Researcher: An arginine beside a hydrophobic patch marks this site on the SUF system NifU family Fe-S cluster assembly protein from Thalassomonas.

The target is: MVTDKKQAMLYQQALLQHHKNPVGFNEAISFSHQARGSNAACGDEITLQLAYADDTIKAVAFSGDSCAICRASASILCQQLPGATAKQADEQMMDILAGLDGQQVFPQEAEALMAVSQYPVRKQCALLPWTALKEIIPQLLARTNTESNTESHAEENSENPQEKN

The starting minibinder, 66 residues long, is: SRERRRRIVRELAAADKPEIFRILRELRAEGFSFREIEDLLNELADRGYDEPAARAFFAYFEFEDQ

Modelled complex:
């Protein structure tokens, strides 16, 4: 009982740090993929933008009118994903979604999300960035799989002269 | 005002959860927006009151979810 109270405070402080200094919030990036999400339960709206190149995520940014929990959750997302392959991002996303659904503990990098475990409405706020990511990840995985079958269809690079500027 | 803002921040830093709820009810009755309350809570955190700021933020979420 006492241990649970101290642990909850530590998670709350960690989540507040993300809200206070949100990674990726209102950053302008040259994104390749975008997804939007909204949550009627708390009125949050988010736009998630992701730069994917060379089989890795290069940058992630988000914007929107969101509560502190959604903002902090999106900050964790934007902090974790740069440098990940599509497969690594998918695995991280599935771990976070399972954690928010109560099916497993959170990965250590996202332990701050334990702070919302007792707040069903706030779990919906925390979910929003990750459900937006869920719209993007399959597009990345499909491109990766297609490129693995290398010599198949490499000749659509025709005479498209608009590449100049 | 600046002096009033500092007073509110000091009250929040010292408050337990029932007192935080009372302060939040007063602020909302005066028309403080969600953003304005966040700014007060952010100022509490910026002053180095990390645990009180976390307590106040999560009390505020509980207050709003009600």
């Amino acid at each position: 009982m006492v241990t649970d109270k101290k642990q909850a405070m530590l998670y709350q402080q960690a989540l507040l740090q993300h809200h206070k200094n949100p990674v990726g919030f209102n950053e302008a990036i040259s994104f390749s993929h975008q997804a939007r999400g909204s949550n009627a339960a708390c009125g949050d709206e988010i736009t998630l933008q992701l730069a994917y190149a060379d089989d890795t995520i290069k940058a992630v940014a988000f914007s929107g009118d969101s509560c502190a929990i959604c903002r902090a959750s999106a900050s964790i997302l934007c902090q974790q994903l740069p440098g990940a392959t599509a497969k690594q991002a998918d695995e991280q996303m599935m771990d976070i979604l399972a954690g928010l659904d109560g099916q497993q503990v959170f990965p250590q990098e996202a332990e701050a999300l334990m702070a919302v475990s007792q707040y069903p409405v706030r779990k919906q706020c925390a979910l929003l960035p990750w459900t937006a990511l869920k719209e993007i990840i399959p597009q990345l995985l499909a491109r990766t799989n297609t490129e693995s079958n290398t010599e198949s269809h490499a000749e659509e690079n025709s005479e498209n002269p608009q590449e100049k500027n | 005002s600046r002096e009033r803002r500092r007073r509110i921040v000091r009250e929040l830093a010292a408050a337990d959860k029932p007192e935080i709820f009372r302060i939040l009810r007063e602020l909302r009755a005066e028309g403080f927006s969600f953003r304005e309350i966040e700014d007060l809570l952010n100022e509490l955190a910026d002053r180095g009151y990390d645990e009180p700021a976390a307590r106040a933020f999560f009390a505020y979420f509980e207050f709003e979810d009600q």

Modeller: Every structure and binding outcome here is a computational prediction, not a measurement. That arginine is target R122. On binder helix 4, F61 rests against it and target I69, F57 against target L16 and A68, and F58 against target Q12, A115 and Y119. From helix 3, binder N42 hydrogen-bonds to target H19.

Researcher: Does the binder mutant E38→L + D50→T + F61→K improve binding?

Modeller: No, a large regression is predicted, with no reliable pose. Binder E38 and D50 only graze the target, while F61 sits on target I69 and R122. Lysine there might repel the arginine, though the swaps cannot be separated.

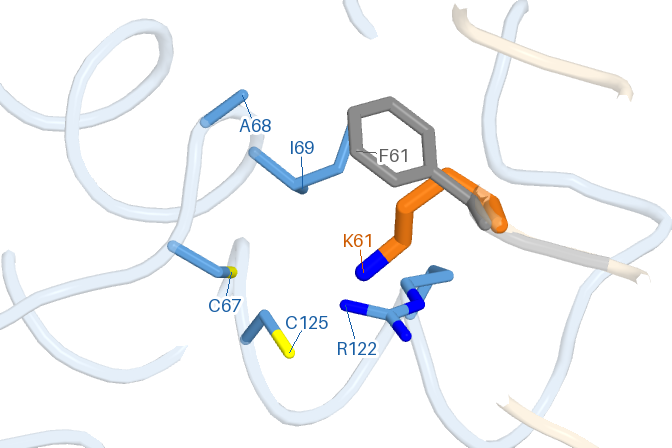
F61→K overlaid on the earlier pose near target I69 and R122, with the old side chain gray, the new orange and target residues blue. Each close-up shows one of several predicted models, with close polar atoms joined by dashes; the text follows the consensus of the predictions, so the two can differ.

Researcher: True or false: F57→L + F61→L would favor binding.

Modeller: False; it is predicted to disfavor binding, and placement becomes uncertain. Leucines remain hydrophobic but may cover target L16, A68 and I69 less fully than rings.

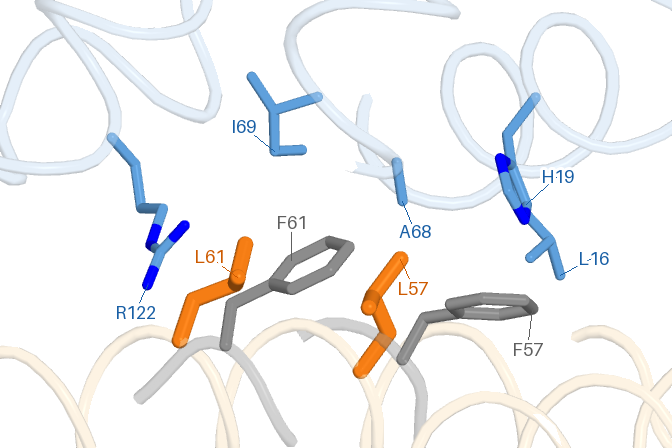
F57→L + F61→L near target L16, A68, I69 and R122.

Researcher: How does F34→W + D65→H change affinity?

Modeller: It probably lowers it, as modelled. Binder F34 has no lasting contact, binder D65 only brushes target V121, and the mutant lacks a dependable pose, so contacts offer little explanation.

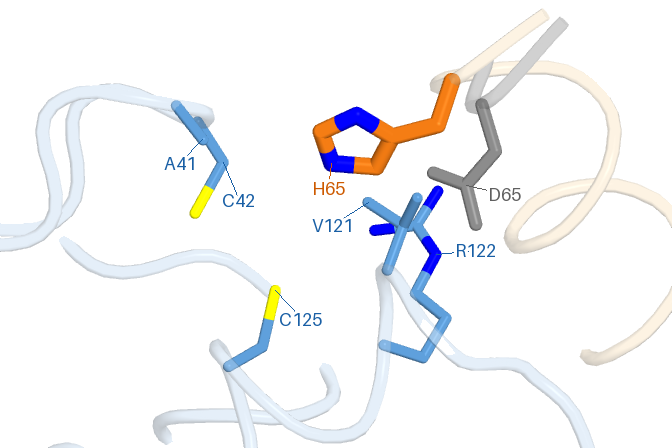
Binder D65→H near target V121 and R122.

Researcher: Is E38→L + D46→K an improvement?

Modeller: No, a predicted regression, with docking unresolved. Both swaps remove acids from helix 3. Binder D46 lies near target K20, which a lysine could repel.

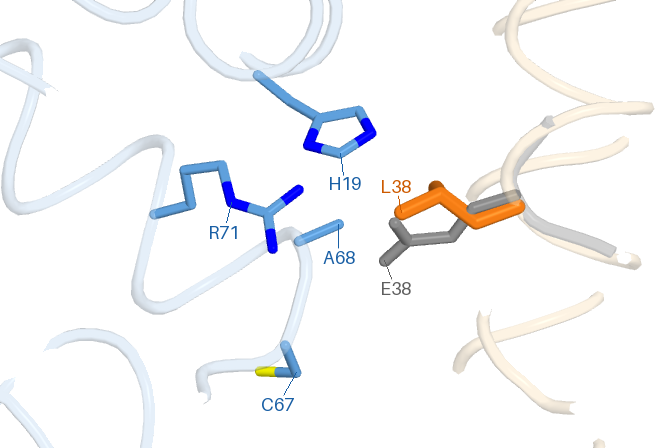
E38→L overlaid on the earlier pose near target C67, A68 and R71.

Researcher: True or false: F34→M + F61→M would help binding.

Modeller: False; computed binding weakens, and no clear pose emerges. Of these two binder residues, only F61 steadily contacts the target, and flexible methionine may replace its flat ring poorly.

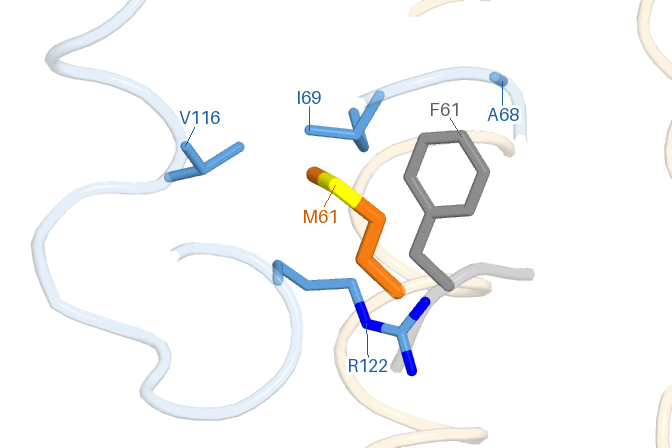
F61→M near target I69, V116 and R122.

Researcher: What does E38→D + D65→E do to affinity?

Modeller: It probably leaves predicted affinity about unchanged. Glancing contacts become firmer: binder D38 forms a salt bridge with target R122, while binder E65 lies against target Y119, P120 and V121 and hydrogen-bonds to V121's backbone. These additions bring no clear benefit, so the starting design stays.

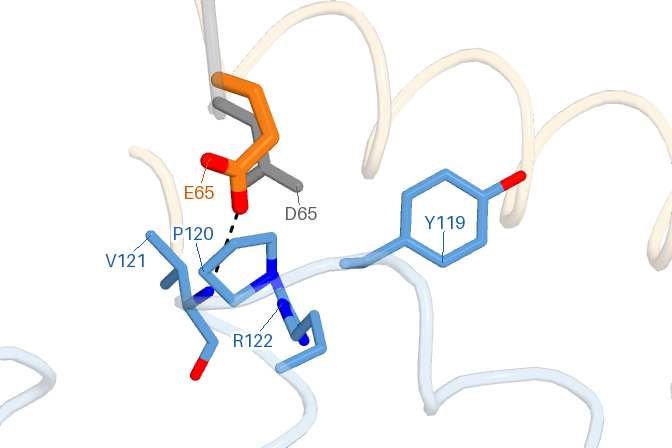
Binder D65→E near target Y119, P120 and V121, with the old binder overlaid on the new pose.

Researcher: Does F34→E + E38→W + R55→S improve binding?

Modeller: No, the prediction is a regression, without a trustworthy pose. The original residues touch the target lightly at most. Tryptophan might crowd target C67 and A68, but that is conjecture.

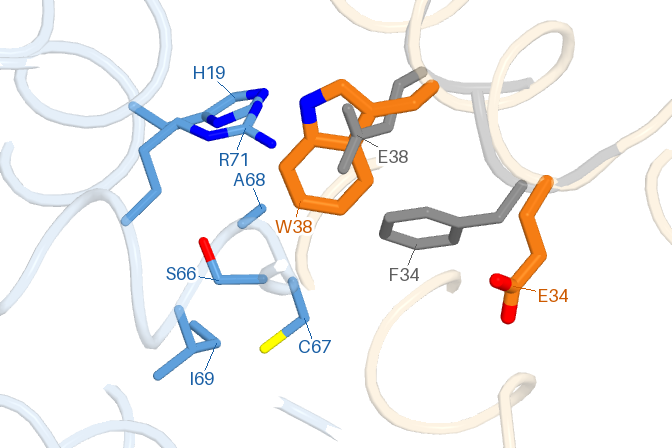
E38→W + F34→E overlaid on the earlier pose near target C67, A68 and R71.

Researcher: True or false: E38→N + E51→K + E64→A would favor binding.

Modeller: False; it is expected to disfavor binding strongly, and the pose is uncertain. Binder E51 originally rests on target M9, and binder E64 skims target R122. Removing acids may suit this arginine-bearing site poorly.

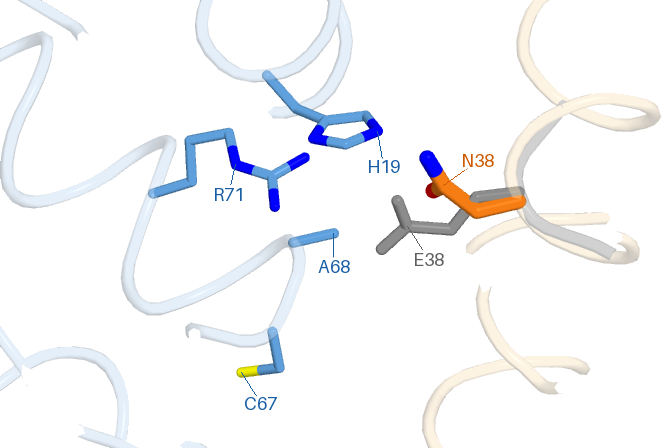
E38→N overlaid on the earlier pose near target C67, A68 and R71.

Researcher: How does A54→Q + Y60→F change affinity?

Modeller: It probably raises it, by prediction, making this the best design so far. On helix 4, A54 meets target Q12 and Q13. The longer glutamine keeps both, reaches target L16, and hydrogen-bonds to target Q12 and the M9 backbone. Binder F60 grazes target R122, where Y60 has no stable contact. Glutamine's reach and amide look the likelier cause, although neither swap appears alone.

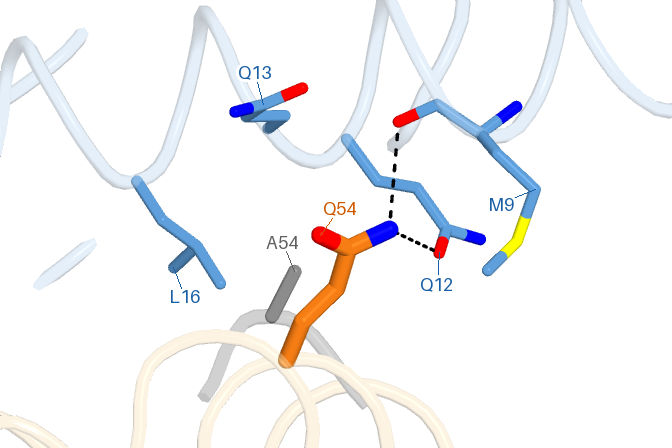
A54→Q among target M9, Q12, Q13 and L16.

Researcher: Building on that, is E38→Q + F61→L + D65→N an improvement?

Modeller: No, a large predicted regression, with no settled pose. In the best design so far, binder E38 pairs with target R122 and hydrogen-bonds to target A68's backbone. Neutral glutamine cannot keep the salt bridge, and leucine may leave space around target I69, V116 and Y119 unfilled.

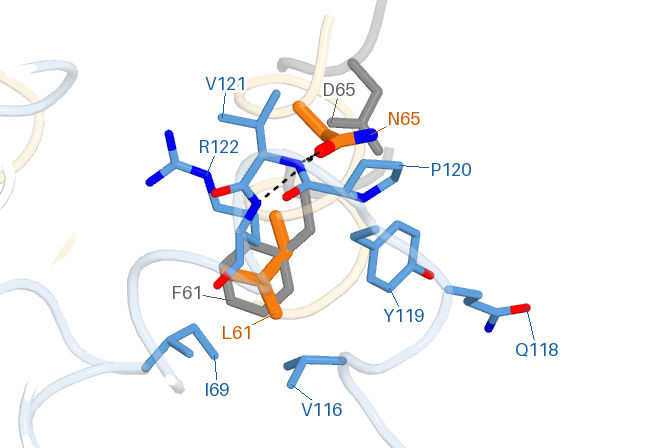
Binder D65→N + F61→L near target I69, Y119 and R122.

Researcher: True or false: P52→G + D65→Q would strengthen binding.

Modeller: True, as predicted, and both swaps carry forward. Binder Q65 retains the aspartate's contact with target Y119 and extends to target P120. Binder position 52 has no steady contact before or after, though removing proline could relax helix 4. Either swap may contribute.

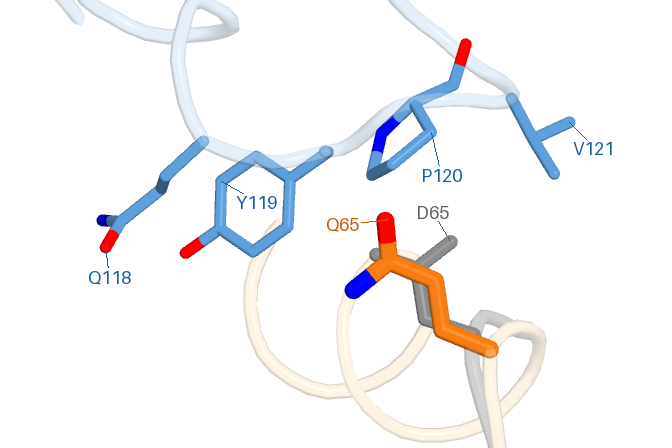
Binder D65→Q beside target Y119 and P120.

Researcher: How does E38→D + D39→R + N42→E affect affinity?

Modeller: It probably raises computed affinity, and all three helix 3 swaps are kept. Binder D38 preserves the salt bridge to target R122 while giving up target C67 and A68. Unlike the unengaged D39, binder R39 pairs with target D65 and hydrogen-bonds to target S66's backbone, despite the like charge of target R71 nearby. Binder E42 trades a hydrogen bond with target H19 for packing and forms a salt bridge with that R71. Binder R35 also gains backbone hydrogen bonds to target G43 and D65. Together, the charges appear to match the target better.

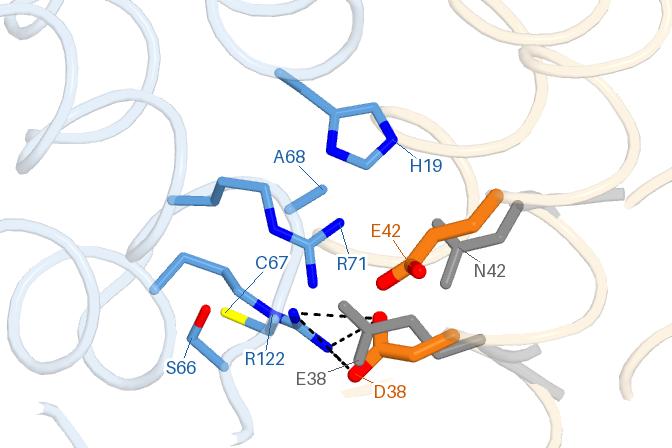
N42→E + E38→D near target H19, R71 and R122.

Researcher: Does S33→T + G48→Y improve on that?

Modeller: No, modelled binding drops sharply. Neither loop position engages the target before or after, yet contacts with target K20, V116 and P120 disappear elsewhere. Perhaps the loop needs a backbone shape that glycine allows.

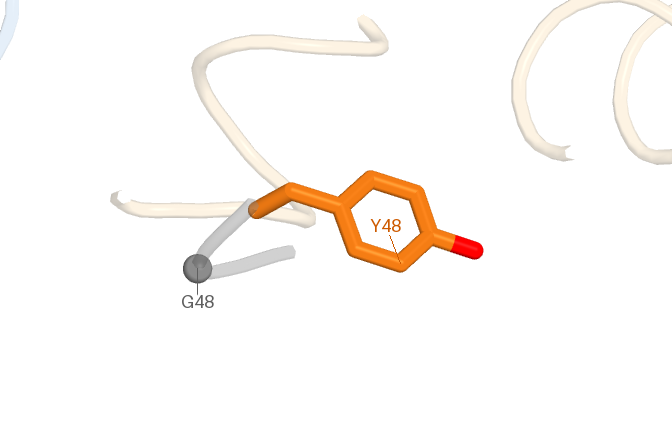
G48→Y, with no target residue close enough to draw.

Researcher: True or false: R39→D + F61→L would favor binding.

Modeller: False; predicted binding is far weaker. Binder D39 loses the arginine's links to target D65 and S66, plausibly through charge repulsion. Binder R35's bonds to the target G43 and D65 backbones and binder E42's salt bridge also vanish. Binder L61 still meets target Y119 and R122 but misses I69, so both helices may suffer.

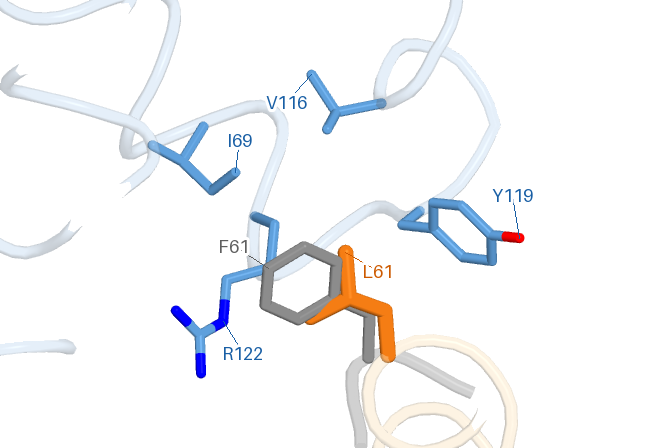
F61→L near target I69, Y119 and R122.

Researcher: How does D50→E + F61→W + Q65→F change affinity?

Modeller: It probably lowers it greatly, in the prediction, leaving no credible pose. The swaps enlarge residues that already fit: binder D50 pairs with target K20, while binder F61 and Q65 both meet target Y119. Crowding is a plausible cause.

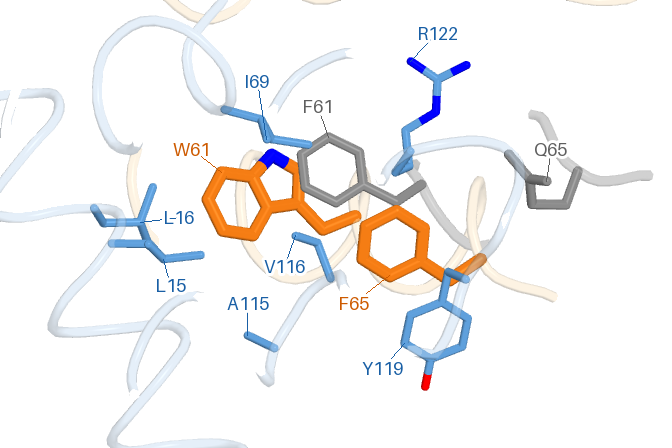
F61→W + Q65→F near target I69, V116, Y119 and R122.

Researcher: Is R39→A + F58→V an improvement?

Modeller: No, a large computed regression. Alanine loses the links to target D65 and S66. Valine keeps target Q12 but lacks the ring's reach to A115, V116 and Y119, and binder Q54 loses its hydrogen bonds too. Either truncation could be responsible.

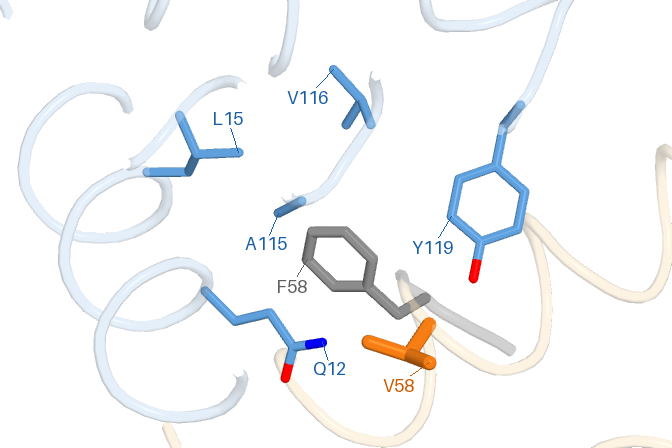
F58→V near target Q12, A115, V116 and Y119.

Researcher: True or false: S33→T + L44→V + Y49→D would favor binding.

Modeller: False; predicted binding is essentially unaffected, and the swaps are not kept. None of these positions holds a target contact before or after. Tolerance of S33→T here hints that G48→Y causes the earlier loop mutant's decline.

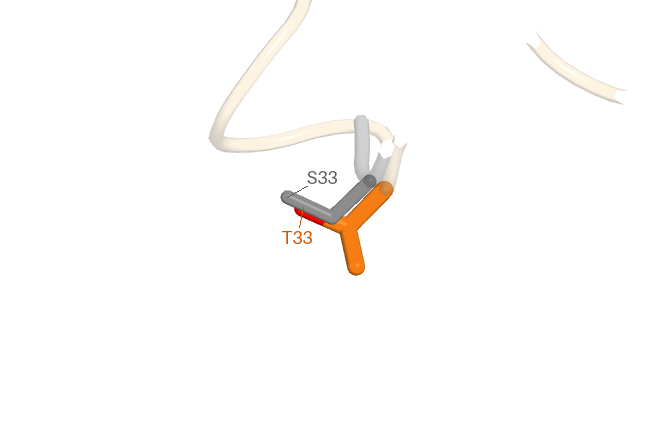
S33→T, with no target residue near enough to show.

Researcher: Which design comes out best overall?

Modeller: The one carrying E38→D + D39→R + N42→E + P52→G + A54→Q + Y60→F + D65→Q. It is predicted to bind far better than the start, with a confidently modelled interface.

Its sequence is: SRERRRRIVRELAAADKPEIFRILRELRAEGFSFREIDRLLEELADRGYDEGAQRAFFAFFEFEQQ

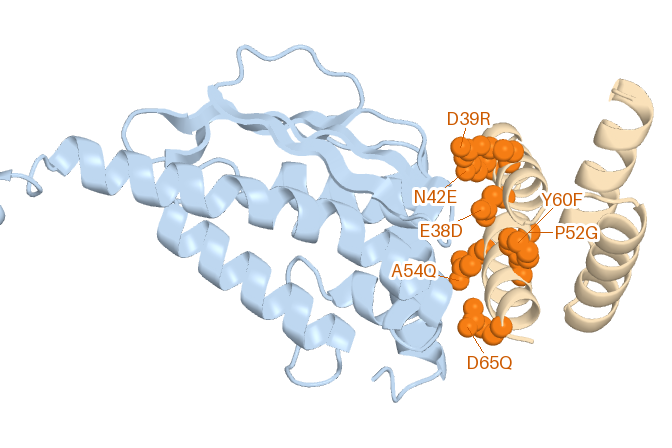
The final complex, with the target pale blue, the binder pale orange and side chains that differ from the start as orange spheres.

Researcher: What does this target want from a binder?

Modeller: The predictions favor phenylalanines at binder positions 57, 58 and 61, covering target L16, A68, I69, V116 and Y119. Glutamines flank them, with binder Q54 hydrogen-bonding to target M9 and Q12, and binder Q65 reaching target P120. Around this core, they favor matched charges: binder R35 and R39 toward the target's acidic D44 and D65 region, binder acids at 38 and 64 for target R122, at 42 for target R71, and at 50 for target K20.

They disfavor mutants that replace binder F61, shrink F57 or F58, remove the acid at 38 or the arginine at 39, or put tyrosine at G48. Because those swaps always come with others, each preference remains an inference.